The target is an HIT domain-containing protein from Actinomycetes, possibly a single domain of a longer chain. The binder is a 91-residue miniprotein.

Target sequence: MMGDTQFLPGYCVLLVDEPGVGSLSELPRGKRLGFLGDMDRLGEAVERACRRVESGFRRVNLEILGNTDPFLHAHVWPRYDWEPEGLVGRPVWLYPPERWSDPEFALGPRHDVLRAAVGEELDRLA

Starting binder: RVFVGFGSPPSGFSASDFDDFLLVLRRAAEYYREEGSPYVTKNGILLVSARELAELAEEALRRMEEEGADSEEDRELAAAMRRFLRKYRNQ

Predicted complex (target, then binder):
Amino acid sequence: MMGDTQFLPGYCVLLVDEPGVGSLSELPRGKRLGFLGDMDRLGEAVERACRRVESGFRRVNLEILGNTDPFLHAHVWPRYDWEPEGLVGRPVWLYPPERWSDPEFALGPRHDVLRAAVGEELDRLA
Amino acid sequence: RVFVGFGSPPSGFSASDFDDFLLVLRRAAEYYREEGSPYVTKNGILLVSARELAELAEEALRRMEEEGADSEEDRELAAAMRRFLRKYRNQ
């Protein structure tokens, strides 16, 4: 599966440059809180960008998982009112798995404006 | 330092696979900062997809071969990029 899906436009993942760190609690307290602060800022940046650029923006979902991919990362999922009725109120992981590899939703030039907006909001919040 | 992936991280990566991924991300951050790329914000925050990272790794390997880059550091980086690409392509 290619890791470039935008079936919910604006989907980002936060990574930390700390080799060998599998979970949040493995970081020293200061770095752990720093990661959470960065996740908060990324979430706000994505929210501001998606609200400006995309129709139907609803909210962001923030997730730190790691059950399958055992390295520290956070997901920032923008959620939209136009999502299917049976899915809009549910965790994104209930979407059919093939959505992640569907080329119709792969990252492409049509997402350039949104990516630029996310970058601008990240810079503003820095 | 943090990196932002625009899209999901590669799936099925072990801890050592992820260490290779981080090394490639570090290289991308250095490269794109120098080139004024849409993949790096004005404050230097990398914002790239896994596919774009793979494309960069492929280009970096081509350039290293053409330039004859063969220091120990060059060989280690090239090996990490080849491992990342192999894993990425098998998803």
């Amino acid at each position: 599966m290619m890791g470039d899906t935008q079936f919910l436009p604006g989907y980002c993942v936060l990574l930390v440059d700390e080799p060998g760190v599998g979970s949040l609690s493995e970081l020293p307290r200061g770095k752990r809180l720093g990661f959470l602060g960065d996740m908060d800022r990324l979430g706000e940046a994505v929210e501001r960008a998606c609200r400006r650029v995309e129709s139907g923006f609803r909210r962001v979902n923030l997730e730190i998982l790691g059950n399958t991919d055992p390295f520290l990362h956070a997901h920032v999922w923008p959620r939209y009112d136009w999502e299917p009725e049976g899915l809009v109120g549910r965790p994104v992981w209930l979407y059919p798995p093939e959505r992640w590899s569907d080329p119709e939703f792969a990252l492409g030039p049509r997402h350039d404006v949104l990516r630029a907006a996310v970058g601008e909001e990240l810079d503003r919040l820095a | 330092r943090v990196f932002v992936g625009f899209g999901s991280p590669p799936s099925g990566f072990s801890a050592s696979d992820f260490d290779d991924f981080l090394l490639v991300l570090r290289r991308a951050a250095e490269y794109y900062r120098e080139e004024g790329s849409p993949y790096v914000t004005k404050n230097g925050i990398l914002l790239v997809s896994a596919r774009e990272l793979a494309e960069l790794a492929e280009e970096a390997l081509r350039r290293m071969e053409e330039e004859g880059a063969d220091s120990e550091e060059d060989r280690e980086l090239a090996a990490a990029m080849r491992r990342f690409l192999r894993k990425y392509r098998n998803q």

The site centres on a target strand running from C12 to L15, flanked by loops and by a helix carrying R115, V118, L122 and D123. Every structure and every verdict on binding here is computed, not measured. Each design alters the binder and is compared with the working design, the best one so far.

Problem: What happens with F to S at position 3, together with L to V at position 47?

Solution: The modelled interaction gets much weaker. Serine keeps the backbone hydrogen bond to target L15 but gives up the ring's packing against L15 and D17. Valine still meets target R115, but loses V118 and the backbone bond to R115. Either change could be responsible.

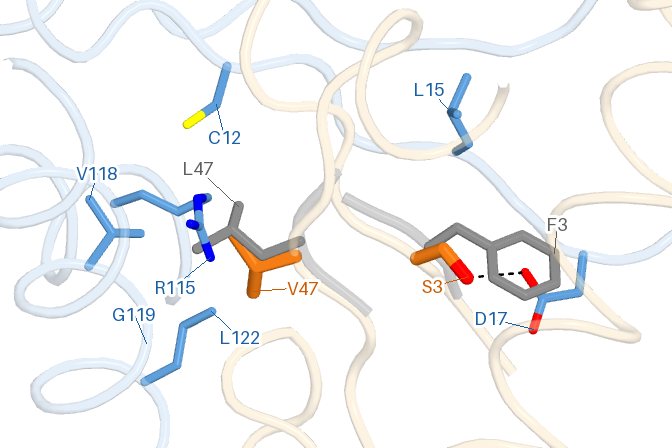
F to S at 3 and L to V at 47 near target L15, D17, R115 and V118, with old side chains gray, new ones orange and target residues blue. Here and below, any dashes link polar atoms that lie close in one sampled model; a bond that most other predictions lack is treated as absent in the text.

Problem: How does K to P at position 42 fare?

Solution: It is expected to hurt a great deal. The binder's backbone hydrogen bonds to target D123 vanish at both 42 and 43. Proline has no backbone NH to donate and restricts the loop's shape, which probably explains the loss.

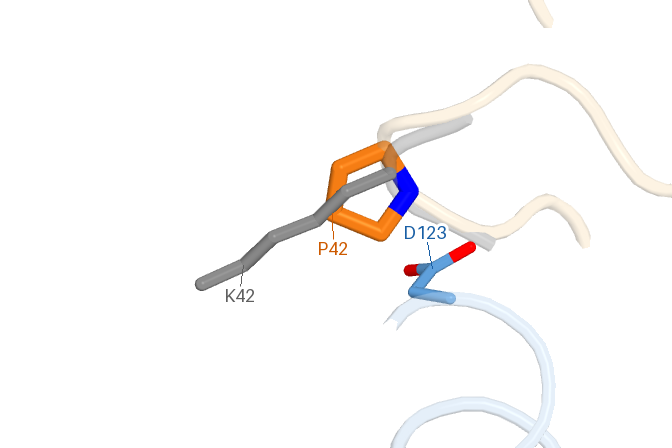
K to P at 42, beside target D123.

Problem: What does R to I at position 51 do?

Solution: The prediction is about the same. Arginine's salt bridge to target D4 and hydrogen bond to the L107 backbone give way to packing and a backbone bond with D4. The charge appears dispensable, but the starting binder remains the working design.

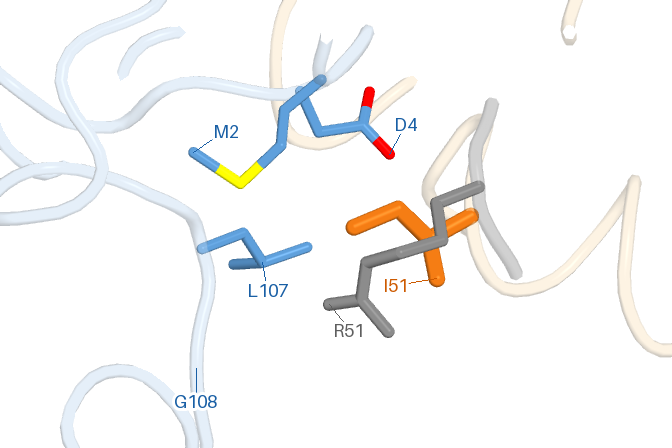
R to I at 51, near target D4 and L107.

Problem: What follows from V to M at position 2 plus P to N at position 9?

Solution: The pair comes out ahead in the prediction and becomes the working design. The longer methionine keeps target L14 and D38, leaves V16, and reaches the hydrophobic L42 and L122. Asparagine lies against target Y11, whereas proline met V13 and F71. Better hydrophobic filling is a plausible reason, though neither change is tested alone.

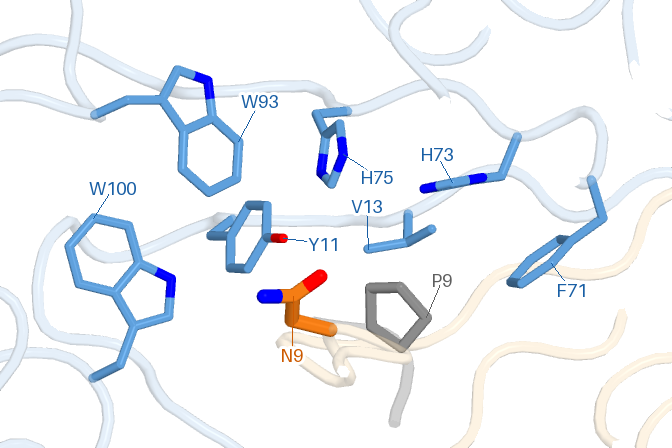
P to N at 9, near target Y11, V13 and F71.

Problem: Where do R to H at position 26 and A to V at position 50 leave things?

Solution: The modelled interface holds about level, and neither change is kept. Histidine replaces a salt bridge to target D17 with a hydrogen bond, perhaps an adequate substitute. Valine only grazes target D4, losing alanine's backbone bond there and its contact with target M2.

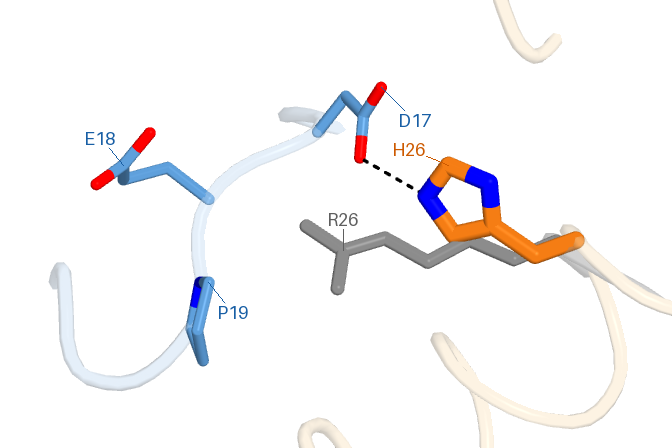
R to H at 26, beside target D17, E18 and P19.

Problem: What is the effect of G to L at position 5?

Solution: It is predicted to boost binding, and joins the working design. This binder strand residue keeps its backbone hydrogen bond to target V13 and now has a side chain to rest against L15. Leucine likely covers hydrophobic surface that glycine could not, and it generally suits a strand better.

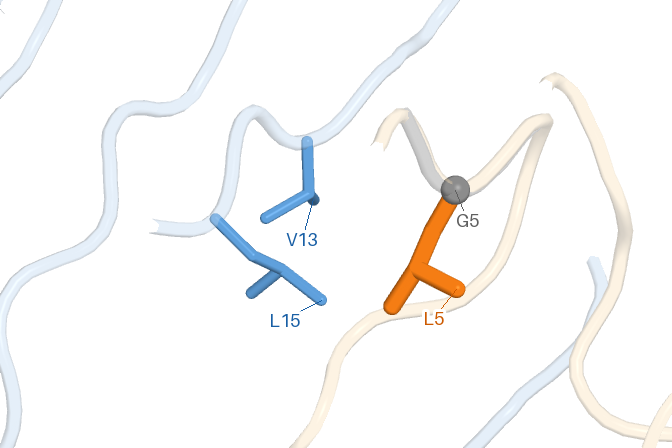
G to L at 5, with target V13 and L15.

Problem: What about Q to A at position 91, the binder's last residue?

Solution: Predicted binding hardly moves, so glutamine stays. Alanine still touches target M1 but cannot form glutamine's hydrogen bonds to the backbone of target M1 and M2. Bonds between chain ends may be too mobile to contribute much.

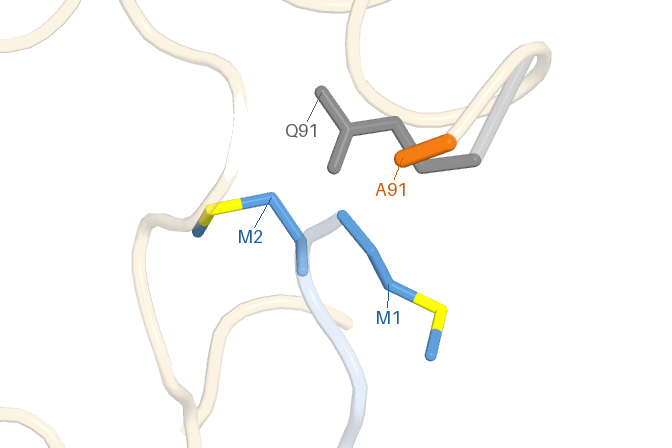
Q to A at 91, near target M1 and M2.

Problem: How does the interface respond to F to D at position 6?

Solution: It deteriorates sharply in the model. The phenylalanine on the binder's strand nestles among target Q6, G10, C12, L107, L114 and R115. Aspartate loses these and sits by target G3 and D4, close to a like charge. Lost burial and repulsion probably both contribute.

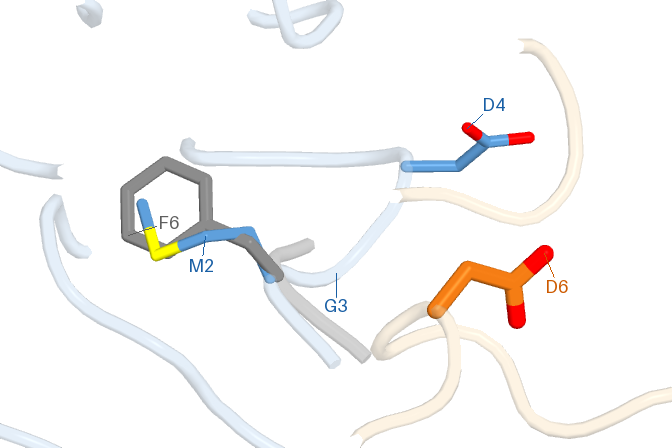
F to D at 6 near target M2, G3 and D4, with the old binder laid onto the new pose.

Problem: What comes of F to A at position 84?

Solution: The modelled interaction is essentially unchanged, and the change is set aside. This phenylalanine, in the binder's third helix, only brushes target M2, and alanine makes no lasting contact. There seems to be little interface here to lose.

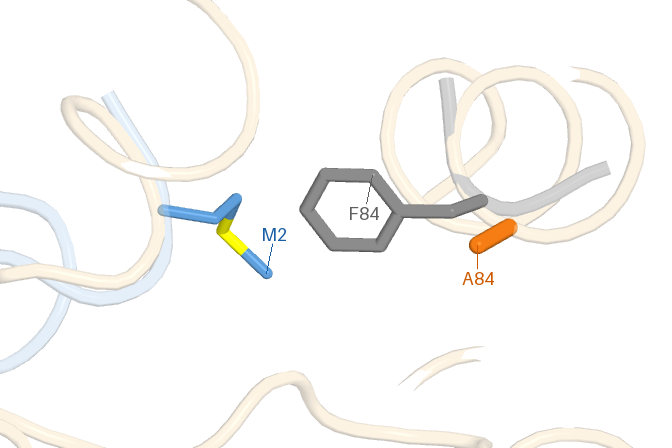
F to A at 84, near target M2.

Problem: How do S to L at position 14 and F to R at position 18 perform together?

Solution: They come out behind in the prediction. Leucine gains packing against target F71, but arginine, in the binder's first helix, abandons the ring's contacts with target L15, V16 and F71 and merely skims G20. A charged group may suit that hydrophobic patch poorly, although the two effects cannot be separated.

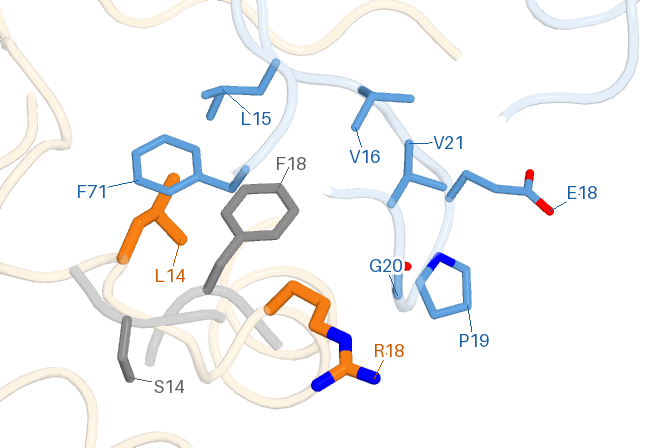
S to L at 14 and F to R at 18, near target L15, V16, G20 and F71.

Problem: What does A to T at position 50 bring?

Solution: The prediction shows no real difference, so alanine remains. Threonine keeps the contact with target M2 and adds hydrogen bonds to D4, while binder S11 loses its hold on target M1. The gains and losses may cancel.

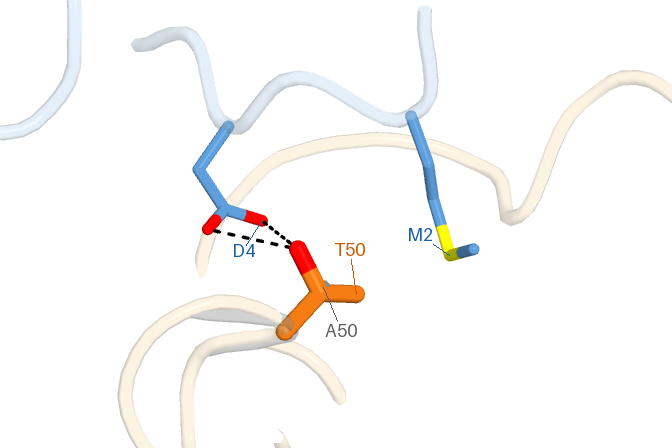
A to T at 50, with target M2 and D4.

Problem: What happens with L to G at position 47?

Solution: The modelled interaction gets weaker. The binder loop keeps its backbone hydrogen bond to target R115, but leucine's packing against R115 and V118 is gone. That suggests the side chain matters in its own right, though glycine may also loosen the loop.

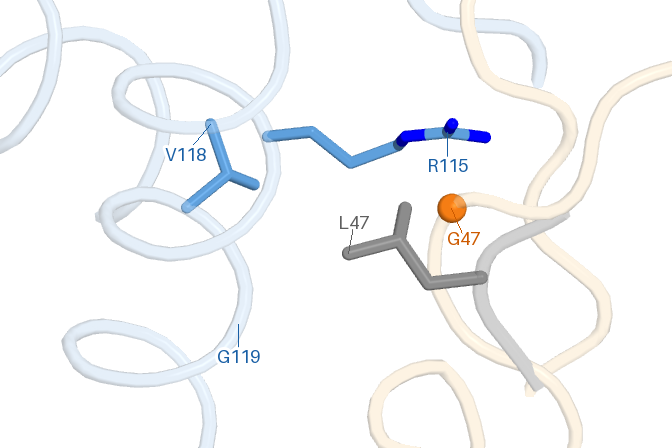
L to G at 47, facing target R115, V118 and G119.

Problem: How does A to K at position 15 turn out?

Solution: The modelled interface improves, and lysine enters the working design. Alanine, in the binder's first helix, just grazes target P70, while lysine also comes lightly against G20, G22 and E26. Attraction to the acidic E26 is possible, but no salt bridge appears. Binder N9 gains a hydrogen bond to target D69 and contact with F71 as other bonds are lost, so the contacts give no clear explanation.

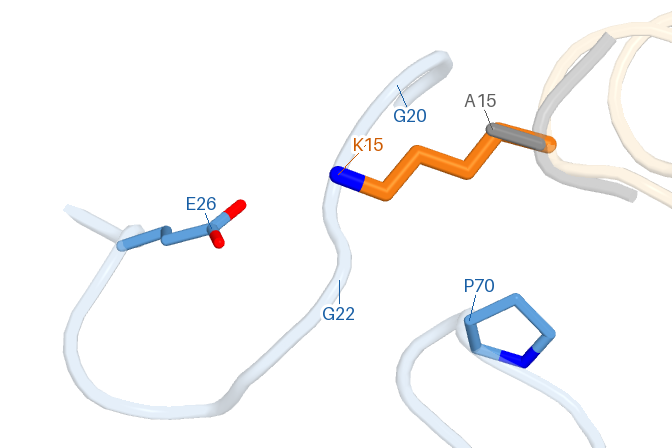
A to K at 15, near target G20, G22, E26 and P70.

Problem: What is the result of R to S at position 51?

Solution: It is expected to neither help nor hurt, and arginine is retained. Serine hydrogen-bonds to target D4, replacing the salt bridge, and drops the link to L107. As with isoleucine, a different contact with D4 seems to suffice.

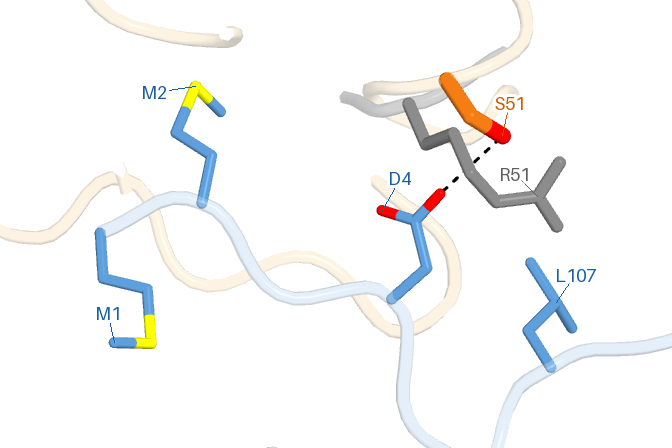
R to S at 51, near target D4 and L107.

Problem: What do F to A at position 18 and K to P at position 42 do in combination?

Solution: They are predicted to diminish binding. Alanine still meets target F71 but no longer L15, and proline again removes the backbone bond to target D123. Proline was costly alone in an earlier design, so this says little about the alanine.

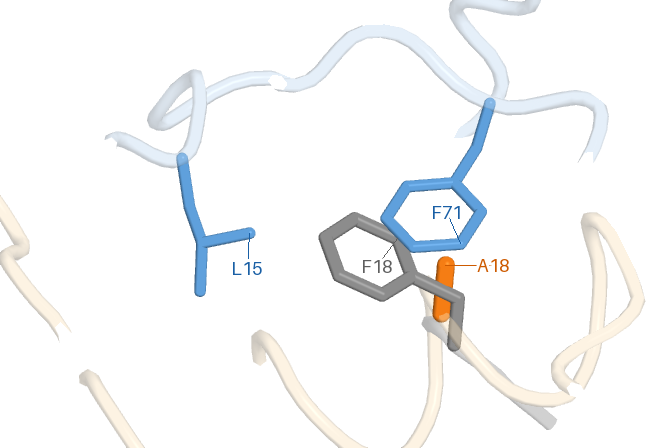
F to A at 18, with target L15 and F71.

Problem: How does L to Q at position 47 compare?

Solution: It falls far behind in the prediction. Glutamine keeps the backbone bond to target R115 and adds a hydrogen bond to that residue's backbone, yet loses the packing against R115 and V118. Every replacement tried here loses V118, which points to a need for a sizeable hydrophobic side chain.

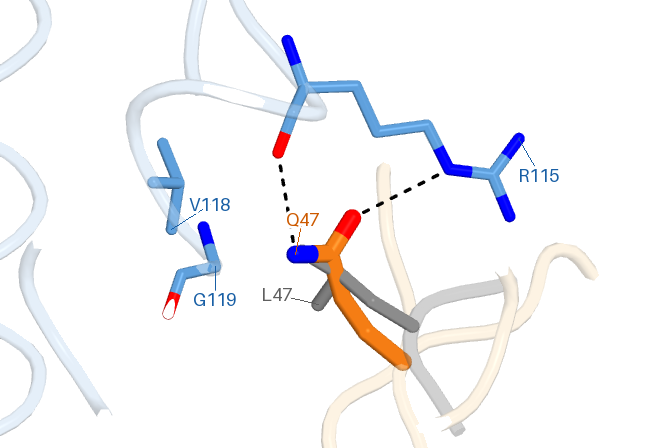
L to Q at 47, facing target R115, V118 and G119.

Problem: What follows from F to H at position 6?

Solution: The change is expected to hurt. Histidine hydrogen-bonds to target Q6 and lies against L107, H111 and R115, but loses phenylalanine's contacts with G10 and C12. A smaller, more polar ring apparently fills this pocket less well.

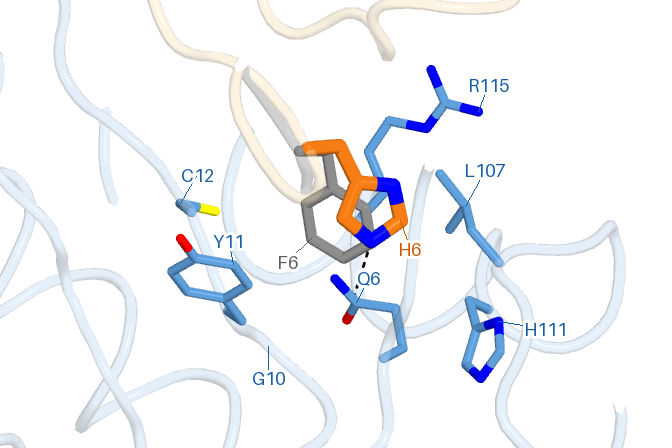
F to H at 6, among target Q6, G10, C12, L107, H111 and R115.

Problem: What is the effect of L to A at position 22?

Solution: The modelled interface deteriorates badly. Leucine makes only glancing contact with target V16 and E18, and alanine has no steady contact, which hardly accounts for so large a drop. Leucine may instead help hold the binder's first helix in place.

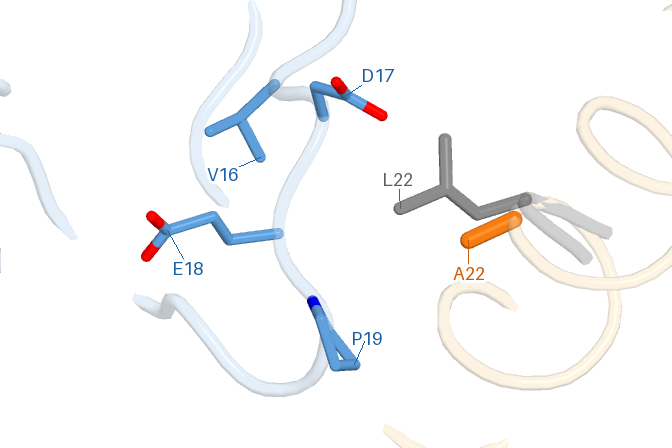
L to A at 22, near target V16 to P19.

Problem: And what about F to M at position 6?

Solution: The modelled interaction weakens. Methionine keeps target Q6, L107 and R115 and reaches L114, but, like aspartate and histidine, misses G10 and C12. Hydrophobicity alone seems insufficient without the phenyl ring's broad, flat shape.

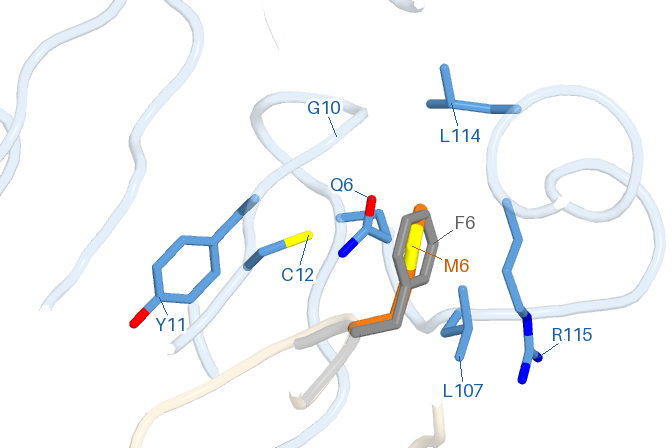
F to M at 6, among target Q6, G10, C12, L107, L114 and R115.

The best design overall carries V to M at position 2, G to L at position 5, P to N at position 9 and A to K at position 15. It comes out far ahead of the start in the prediction, with a confidently modelled interface.

Final binder: RMFVLFGSNPSGFSKSDFDDFLLVLRRAAEYYREEGSPYVTKNGILLVSARELAELAEEALRRMEEEGADSEEDRELAAAMRRFLRKYRNQ

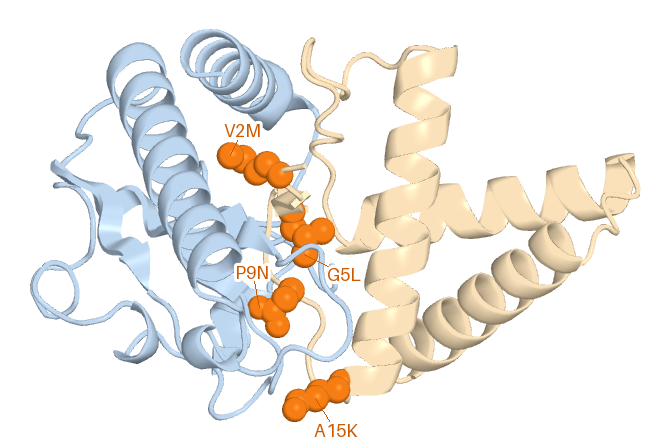
The whole final complex, with the target pale blue, the binder pale orange and side chains that differ from the start as orange spheres.

For this target, the predictions favor a binder strand whose backbone pairs with target Y11, V13 and L15, with leucine at binder position 5 covering target L15 and phenylalanine at 6 filling the pocket by target G10 and C12. Along the target helix, they favor leucine at binder 47 against R115 and V118, and a backbone at binder 42 free to bond with D123.

Binder L22 and K15 are also favored, for less clear reasons, as are M2 and N9 as a pair. Binder F18 looks worth keeping against target L15 and F71, though it is never changed alone. Binder positions 26, 50, 51, 84 and 91 tolerate the changes tried. The predictions argue against proline at 42, trimming leucine 22, and small or polar side chains at 6 and 47, even ones that add a hydrogen bond.